Researcher: A phenylalanine lies exposed on a strand of our target, a bacterial thioesterase domain-containing protein, with leucines and charged side chains nearby. The starting design is an 84-residue minibinder placed over that surface.

The target sequence is MNDTLKERLGLFGQHGYDRSLVGMEVLEAEGGRARARLPVGEPVQNLGGALHGGAVATLVDVVGTLAIMTADREGRPGVSTDLNVSWFSPAPGDSTVLVEATVLKSGRTLAFVQVDIRREKDGVLVAQGRMTKFLS

The starting binder is SGKAKFNGNFSPAVIQFMRLMNDLFAQVDEPNKGESELKVLRELIKTFYEGDYSQADKEQIVAIIEDFFGDDPEFQEFLKKFRN

Structure prediction before any mutation:
């Protein structure tokens, strides 16, 4: 991972709406893969105290985009043309989730990414997202 | 972010086609990636012929498939038929 990309990774989650993911830590971002962890603290909880569904969608967008940028020679973040999420299990308050994004296929102007969100403690799948990026 | 202002380039039918592509690539078997991706291409071509797409949507779908499979001989045969 080059030094410029490392600097961009250090700034990820610290800009604009992405700051809503309070406490997110990027663990790895290279070769079309990105991993992050997020404590399910109060700022990202829903009314019931579990990870907010909107925070899940934001994780898919942010961490998925990061994975795509690491697969692209120019590091292009692109624009989303489609994003979908399926929710399977809650992530309770005071737990931590692991977020893993993998580029499924990257073409010249389009890229597909899958994002899995799991509870760190027991590996239970919280959600799975798919996202399409237009890079040109 | 100002990126969203260009998202109108794709109709709902084309977005649904891209969603199918995403789902198919998610099922690619890494030990047999070459064979699995060829099956993806064949399913996409089958879906293209079976679908009821406008001419504008057909053009975009073909360009999208080309983005990933432009060098594939089977795609090139399909492209030749589409353009003739």
């Amino acid at each position: 991972m080059n030094d410029t990309l490392k600097e961009r990774l250090g700034l990820f989650g610290q800009h604009g709406y992405d700051r809503s993911l309070v406490g997110m830590e990027v663990l790895e971002a290279e070769g079309g893969r990105a991993r992050a962890r997020l404590p399910v603290g109060e700022p990202v909880q829903n009314l019931g105290g579990a990870l907010h569904g909107g925070a899940v969608a934001t994780l898919v967008d942010v961490v998925g985009t990061l994975a795509i940028m690491t697969a692209d020679r120019e590091g292009r973040p692109g624009v989303s043309t489609d994003l979908n999420v399926s929710w399977f299990s809650p992530a309770p308050g005071d737990s931590t989730v692991l977020v893993e994004a993998t580029v499924l296929k990257s073409g010249r102007t389009l890229a597909f990414v899958q994002v899995d969100i799991r509870r760190e403690k027991d590996g239970v799948l919280v959600a799975q997202g798919r996202m399409t990026k237009f890079l040109s | 972010s100002g990126k969203a202002k260009f998202n109108g380039n794709f109709s709902p039918a084309v977005i649904q086609f891209m969603r199918l592509m995403n789902d198919l690539f998610a099922q690619v078997d890494e030990p047999n990636k070459g064979e699995s991706e060829l099956k993806v291409l064949r399913e996409l071509i089958k879906t293209f012929y079976e679908g009821d797409y406008s001419q504008a949507d057909k053009e975009q779908i073909v360009a999208i498939i080309e983005d990933f499979f432009g060098d594939d001989p089977e795609f090139q045969e399909f492209l030749k038929k589409f353009r003739n």

How do they meet?

Modeller: All structures and outcomes here are computed rather than measured. That phenylalanine is target Phe112, and the binder's first and third helices both lie against it. Helix 1 also reaches target Asp82 and Arg130, helix 2 meets target Lys105, and helix 3 follows the target loop from Gly107 to Thr109. Each variant is compared with the current lead, initially the starting design.

Researcher: Say whether changing binder asparagine 22 to glutamate, glutamate 37 to threonine and aspartate 67 to asparagine raises predicted binding.

Modeller: It doesn't; it lowers it. Binder Glu22 trades a hydrogen bond to the backbone of target Met131 for one to Thr132, and brings negative charge near target Asp82. Binder Thr37 loses the salt bridge to target Lys105, while binder Asn67 drops a bond to the target loop's backbone. Any of these could contribute.

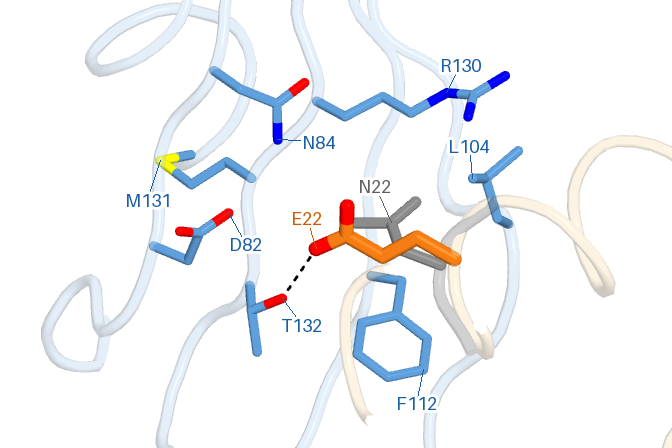
Binder asparagine 22 to glutamate, old side chain in gray and new in orange, with target residues including Asp82, Met131 and Thr132 in blue. Throughout, dashed lines are the polar contacts of just the one model drawn; the discussion ignores those that don't recur across predictions.

Researcher: With phenylalanine 25 to alanine, does the binder still hold the target as well as before?

Modeller: No, it is predicted to hold less well. The ring on helix 1 rests against target Lys105 and Phe112, whereas alanine meets only target Leu104. A methyl group probably leaves too much of that surface uncovered.

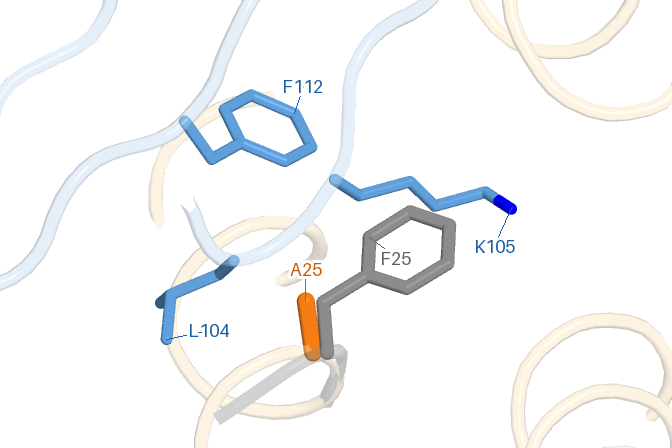
Binder phenylalanine 25 to alanine, with target Leu104, Lys105 and Phe112.

Researcher: Is phenylalanine 6 to leucine predicted to strengthen or weaken binding?

Modeller: To strengthen it, and this variant becomes the current lead. Phe6, in a binder loop, has no lasting contact, but leucine settles against target Leu110 and Phe134. The smaller, branched side chain seems to fit this hydrophobic patch more readily.

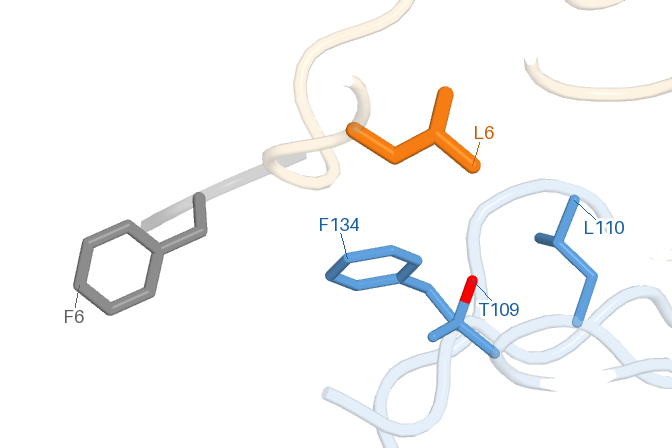
Binder phenylalanine 6 to leucine, the old binder overlaid on the new pose, with target Thr109, Leu110 and Phe134.

Researcher: Do glycine 2 to asparagine and methionine 21 to alanine weaken or strengthen binding?

Modeller: Neither; predicted binding is steady, so the lead stays. Binder position 2, in a loop, makes no stable contact either way. On helix 1, alanine touches target Phe112 as methionine does, suggesting that the longer chain is dispensable.

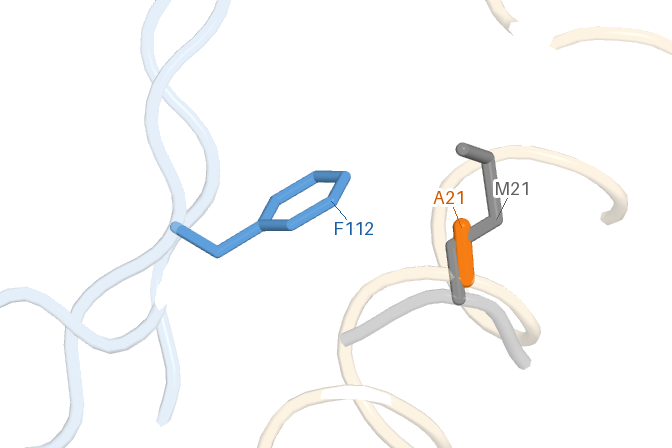
Binder methionine 21 to alanine, beside target Phe112.

Researcher: Take glycine 34 to glutamate. Does it bind more poorly than the current lead, as a colleague thinks?

Modeller: No, predicted binding is comparable, and the mutation is not kept. Neither residue at this helix 2 position engages the target, so the added charge presumably has little to act on.

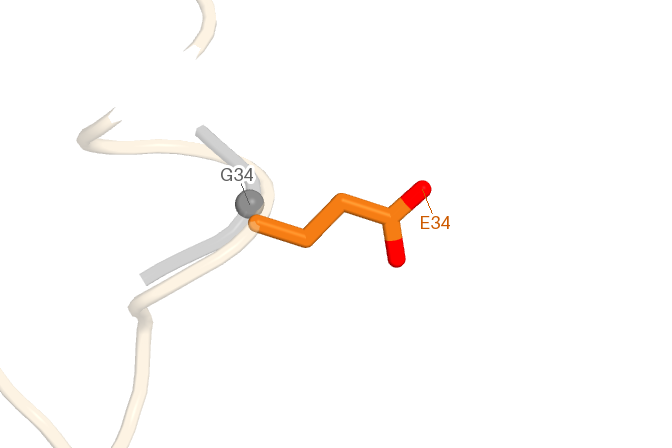
Binder glycine 34 to glutamate, with no target residue near enough to draw.

Researcher: Give me a verdict on the predicted effect of glycine 2 to serine, leucine 20 to lysine and aspartate 23 to glutamate.

Modeller: None. Binder positions 2 and 20 stay out of the interface, while Glu23 on helix 1 loses the salt bridge to target Arg130. Binder Asp67 also loses some backbone bonding, but binder Asn22 gains a hydrogen bond to target Thr132. These shifts may offset one another. The lead is unchanged.

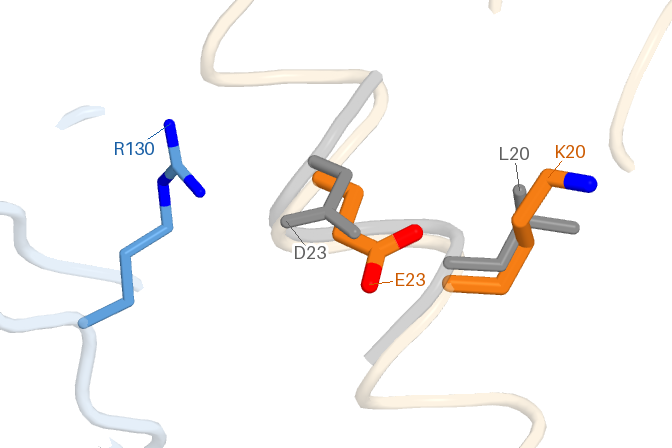
Binder aspartate 23 to glutamate and leucine 20 to lysine, with target Arg130.

Researcher: Say whether glycine 2 to alanine raises binding.

Modeller: It doesn't; predicted binding is flat, so glycine stays. Like asparagine and serine at this loop position, alanine finds no steady partner on the target.

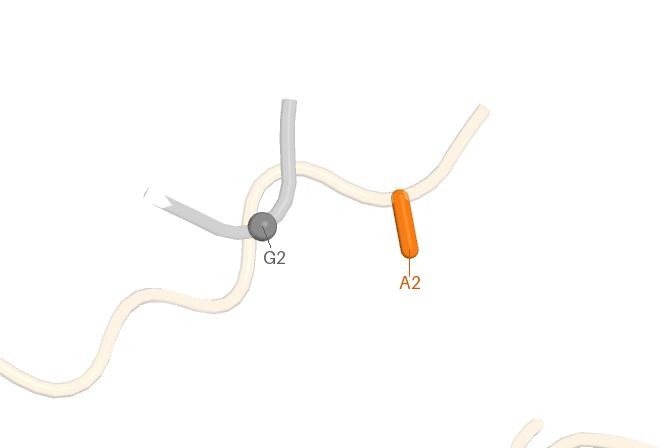
Binder glycine 2 to alanine, the old binder overlaid on the new pose, with no target residue near enough to draw.

Researcher: With asparagine 22 to isoleucine, glutamate 37 to glutamine and phenylalanine 68 to asparagine, does the binder hold on as well?

Modeller: No, its predicted hold is weaker. Binder Ile22 touches more of the target, but its side chain cannot hydrogen-bond to the backbone of target Met131. Neutral Gln37 gives up the salt bridge to target Lys105. On helix 3, Asn68 bonds to the backbone of target Gly107 but loses the ring's contact with target Leu110 and Phe112. Their separate costs are unresolved.

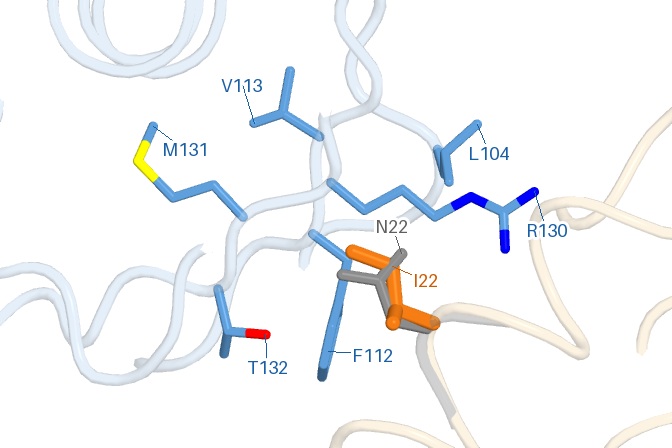
Binder asparagine 22 to isoleucine, with target residues including Leu104, Phe112, Arg130 and Met131.

Researcher: Are asparagine 7 to phenylalanine and isoleucine 15 to arginine predicted to strengthen or weaken binding?

Modeller: Neither; it stays about the same, and the lead stands. Binder loop position 7 only grazes target Phe134 with either residue. On helix 1, arginine replaces isoleucine's packing against target Thr81 and Asp82 with a hydrogen bond to the Thr81 backbone, perhaps an even exchange.

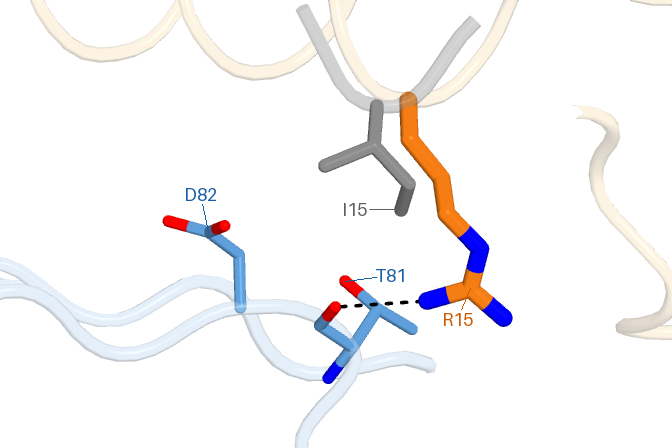
Binder isoleucine 15 to arginine, with target Thr81 and Asp82.

Researcher: Do methionine 21 to alanine and asparagine 22 to glutamine weaken or strengthen binding?

Modeller: They strengthen predicted binding greatly, and both join Leu6 in the current lead. Binder Ala21 still touches target Phe112. Binder Gln22 remains against target Phe112 and Arg130, but hydrogen-bonds to Thr132 in place of the Met131 backbone. Nearby, binder Met18 shifts from target Leu110 to Thr132, and binder Phe10 picks up Leu110.

Ala21 appears earlier in a neutral variant, which points toward glutamine or the pairing, though glutamine is never tested alone. The Thr132 bond seems insufficient by itself, since Asn22 and Glu22 make it in variants that do not improve. Extra reach without negative charge may allow a better fit.

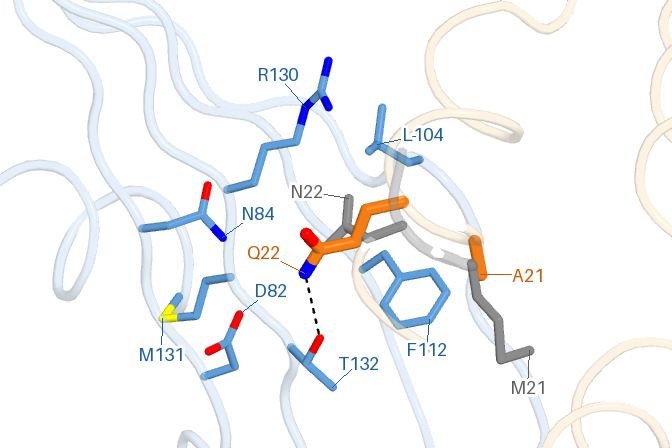
Binder asparagine 22 to glutamine and methionine 21 to alanine, with target residues including Phe112, Arg130, Met131 and Thr132.

Researcher: Take phenylalanine 25 to valine, glutamate 66 to arginine and aspartate 67 to asparagine. My colleague expects poorer binding than the current lead; do you agree?

Modeller: Yes, that is the prediction. Binder Val25 keeps target Leu104 and Lys105 but falls short of Phe112. On helix 3, position 66 has no firm contact before or after. Binder Asn67 retains bonds to the target backbone but loses the one to the Thr109 side chain. The missing ring, the missing charge at the loop, or both may be responsible.

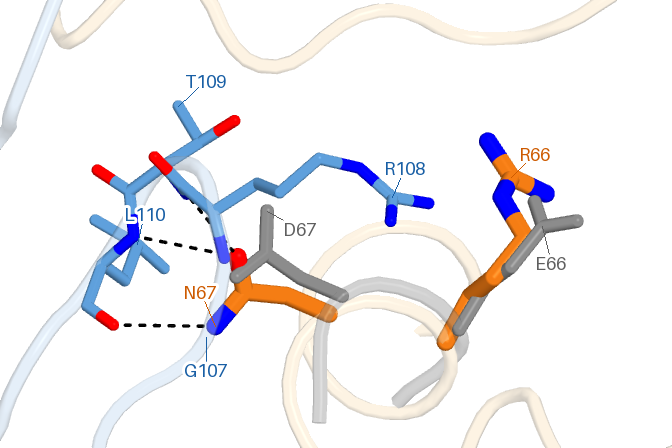
Binder aspartate 67 to asparagine and glutamate 66 to arginine, with target Gly107, Arg108, Thr109 and Leu110.

Researcher: What is the predicted effect of leucine 6 to methionine with aspartate 23 to tryptophan?

Modeller: Decline. Binder Met6 still meets target Leu110, though binder Phe10 no longer does. Tryptophan merely brushes target Arg130, where aspartate forms a salt bridge. The Glu23 variant loses that bridge without a net penalty, so tryptophan's bulk or the altered loop packing may matter too.

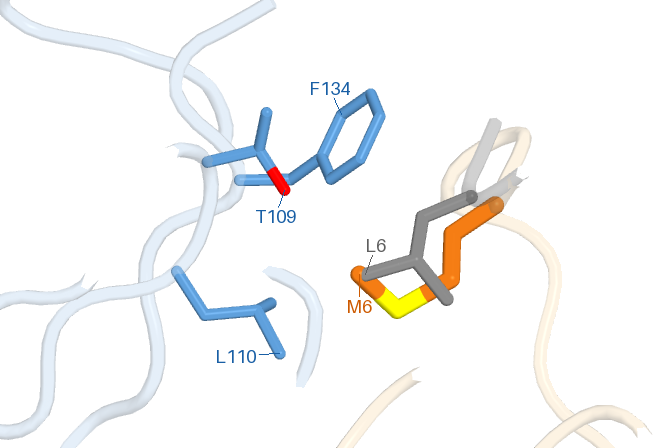
Binder leucine 6 to methionine, with target Thr109, Leu110 and Phe134.

Researcher: Say whether aspartate 23 to tyrosine with phenylalanine 25 to tyrosine raises binding.

Modeller: It doesn't; predicted binding falls. Binder Tyr23 forfeits the salt bridge to target Arg130. Binder Tyr25 keeps target Lys105 and Phe112 but leaves Leu104, and binder Glu37 no longer nestles against Lys105. The hydroxyl at 25 may be awkward to bury, but either mutation could carry the cost.

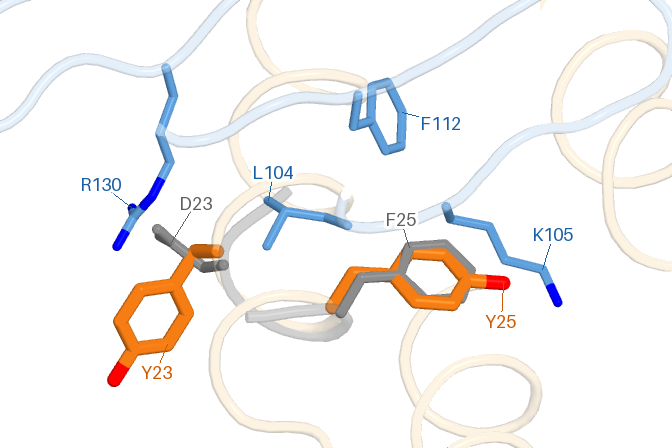
Binder phenylalanine 25 to tyrosine and aspartate 23 to tyrosine, with target Leu104, Lys105, Phe112 and Arg130.

Researcher: With leucine 6 to tyrosine and phenylalanine 25 to tyrosine, does the binder still hold on as well?

Modeller: No, it is predicted to hold far less well. Binder Tyr6 keeps target Leu110, reaches Phe134 and hydrogen-bonds to Thr109. Binder Tyr25 loses target Phe112, and binder Glu37 again loses its packing against target Lys105. The contacts don't fully explain so large a drop.

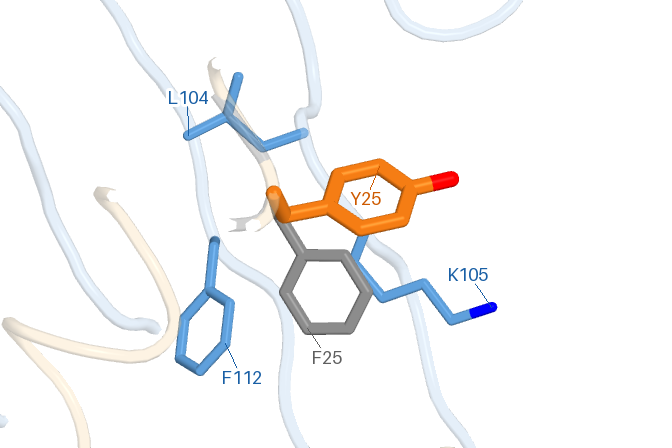
Binder phenylalanine 25 to tyrosine, with target Leu104, Lys105 and Phe112.

Researcher: Are isoleucine 64 to valine, leucine 79 to glutamate and arginine 83 to tyrosine predicted to strengthen or weaken binding?

Modeller: To strengthen it, and all three enter the current lead. On helix 3, valine preserves isoleucine's contact with target Leu110, which binder Met18 now regains. Positions 79 and 83, on binder helix 4, stay clear of the target. Valine may make room for Met18, or the other mutations may act through the binder's fold; none is isolated.

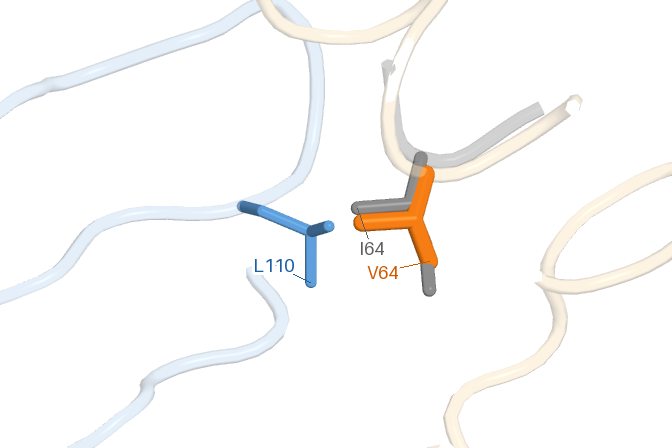
Binder isoleucine 64 to valine, beside target Leu110.

Researcher: Do phenylalanine 25 to tyrosine and glutamate 66 to histidine weaken or strengthen binding?

Modeller: They weaken predicted binding. Binder Tyr25 keeps target Lys105 and Phe112 and adds Leu104, while binder His66 loses only a glancing contact with target Arg108. The contacts offer no clear cause, though burying a hydroxyl or removing negative charge near that arginine could be costly.

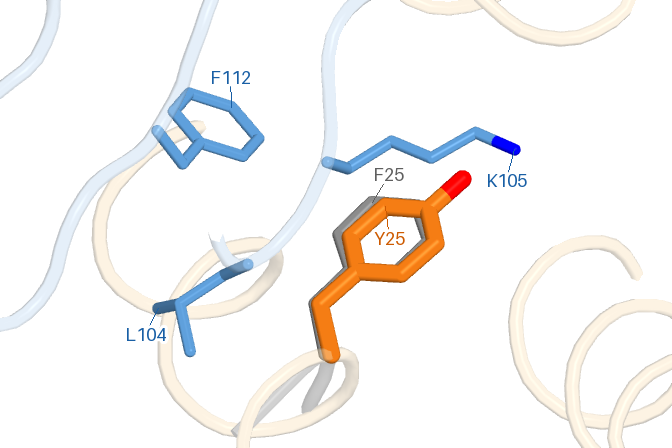
Binder phenylalanine 25 to tyrosine, beside target Leu104, Lys105 and Phe112.

Researcher: Which design ranks best overall?

Modeller: The one carrying Leu6, Ala21, Gln22, Val64, Glu79 and Tyr83. It is predicted to bind far better than the start, with a confidently modelled interface.

Its sequence is SGKAKLNGNFSPAVIQFMRLAQDLFAQVDEPNKGESELKVLRELIKTFYEGDYSQADKEQIVAVIEDFFGDDPEFQEFEKKFYN

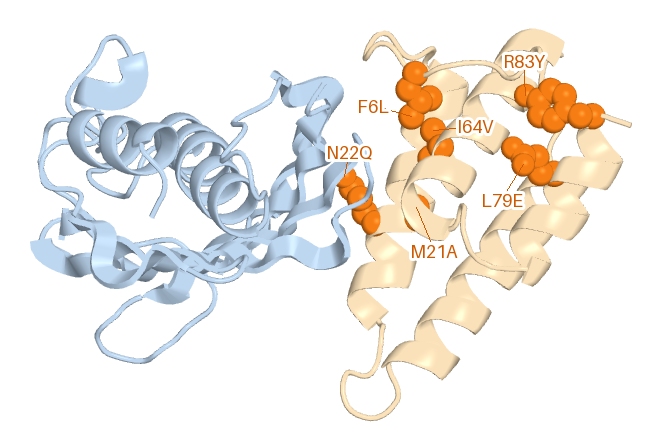
The final complex, target in pale blue and binder in pale orange, with side chains that differ from the start as orange spheres.

Researcher: What does this target want from a binder?

Modeller: The predictions favor hydrophobic cover over target Leu110 and Phe112: phenylalanines at binder positions 10, 25 and 68, leucine at 6 and methionine at 18, with alanine sufficient at 21 and valine at 64.

Around that patch they favor matched polar groups. Neutral binder Gln22 hydrogen-bonds to target Asn84 and Thr132, and binder Asp67 grips the target backbone from Arg108 to Leu110. Binder Arg19, Asp23 and Glu37 pair with target Asp82, Arg130 and Lys105 respectively.

They argue most directly against shrinking binder Phe25, and every variant with tyrosine there also ranks lower. On the evidence of combined mutations only, they disfavor aromatic residues at 23, glutamate or isoleucine at 22, replacing Leu6 or Phe68, and neutralizing Glu37 or Asp67.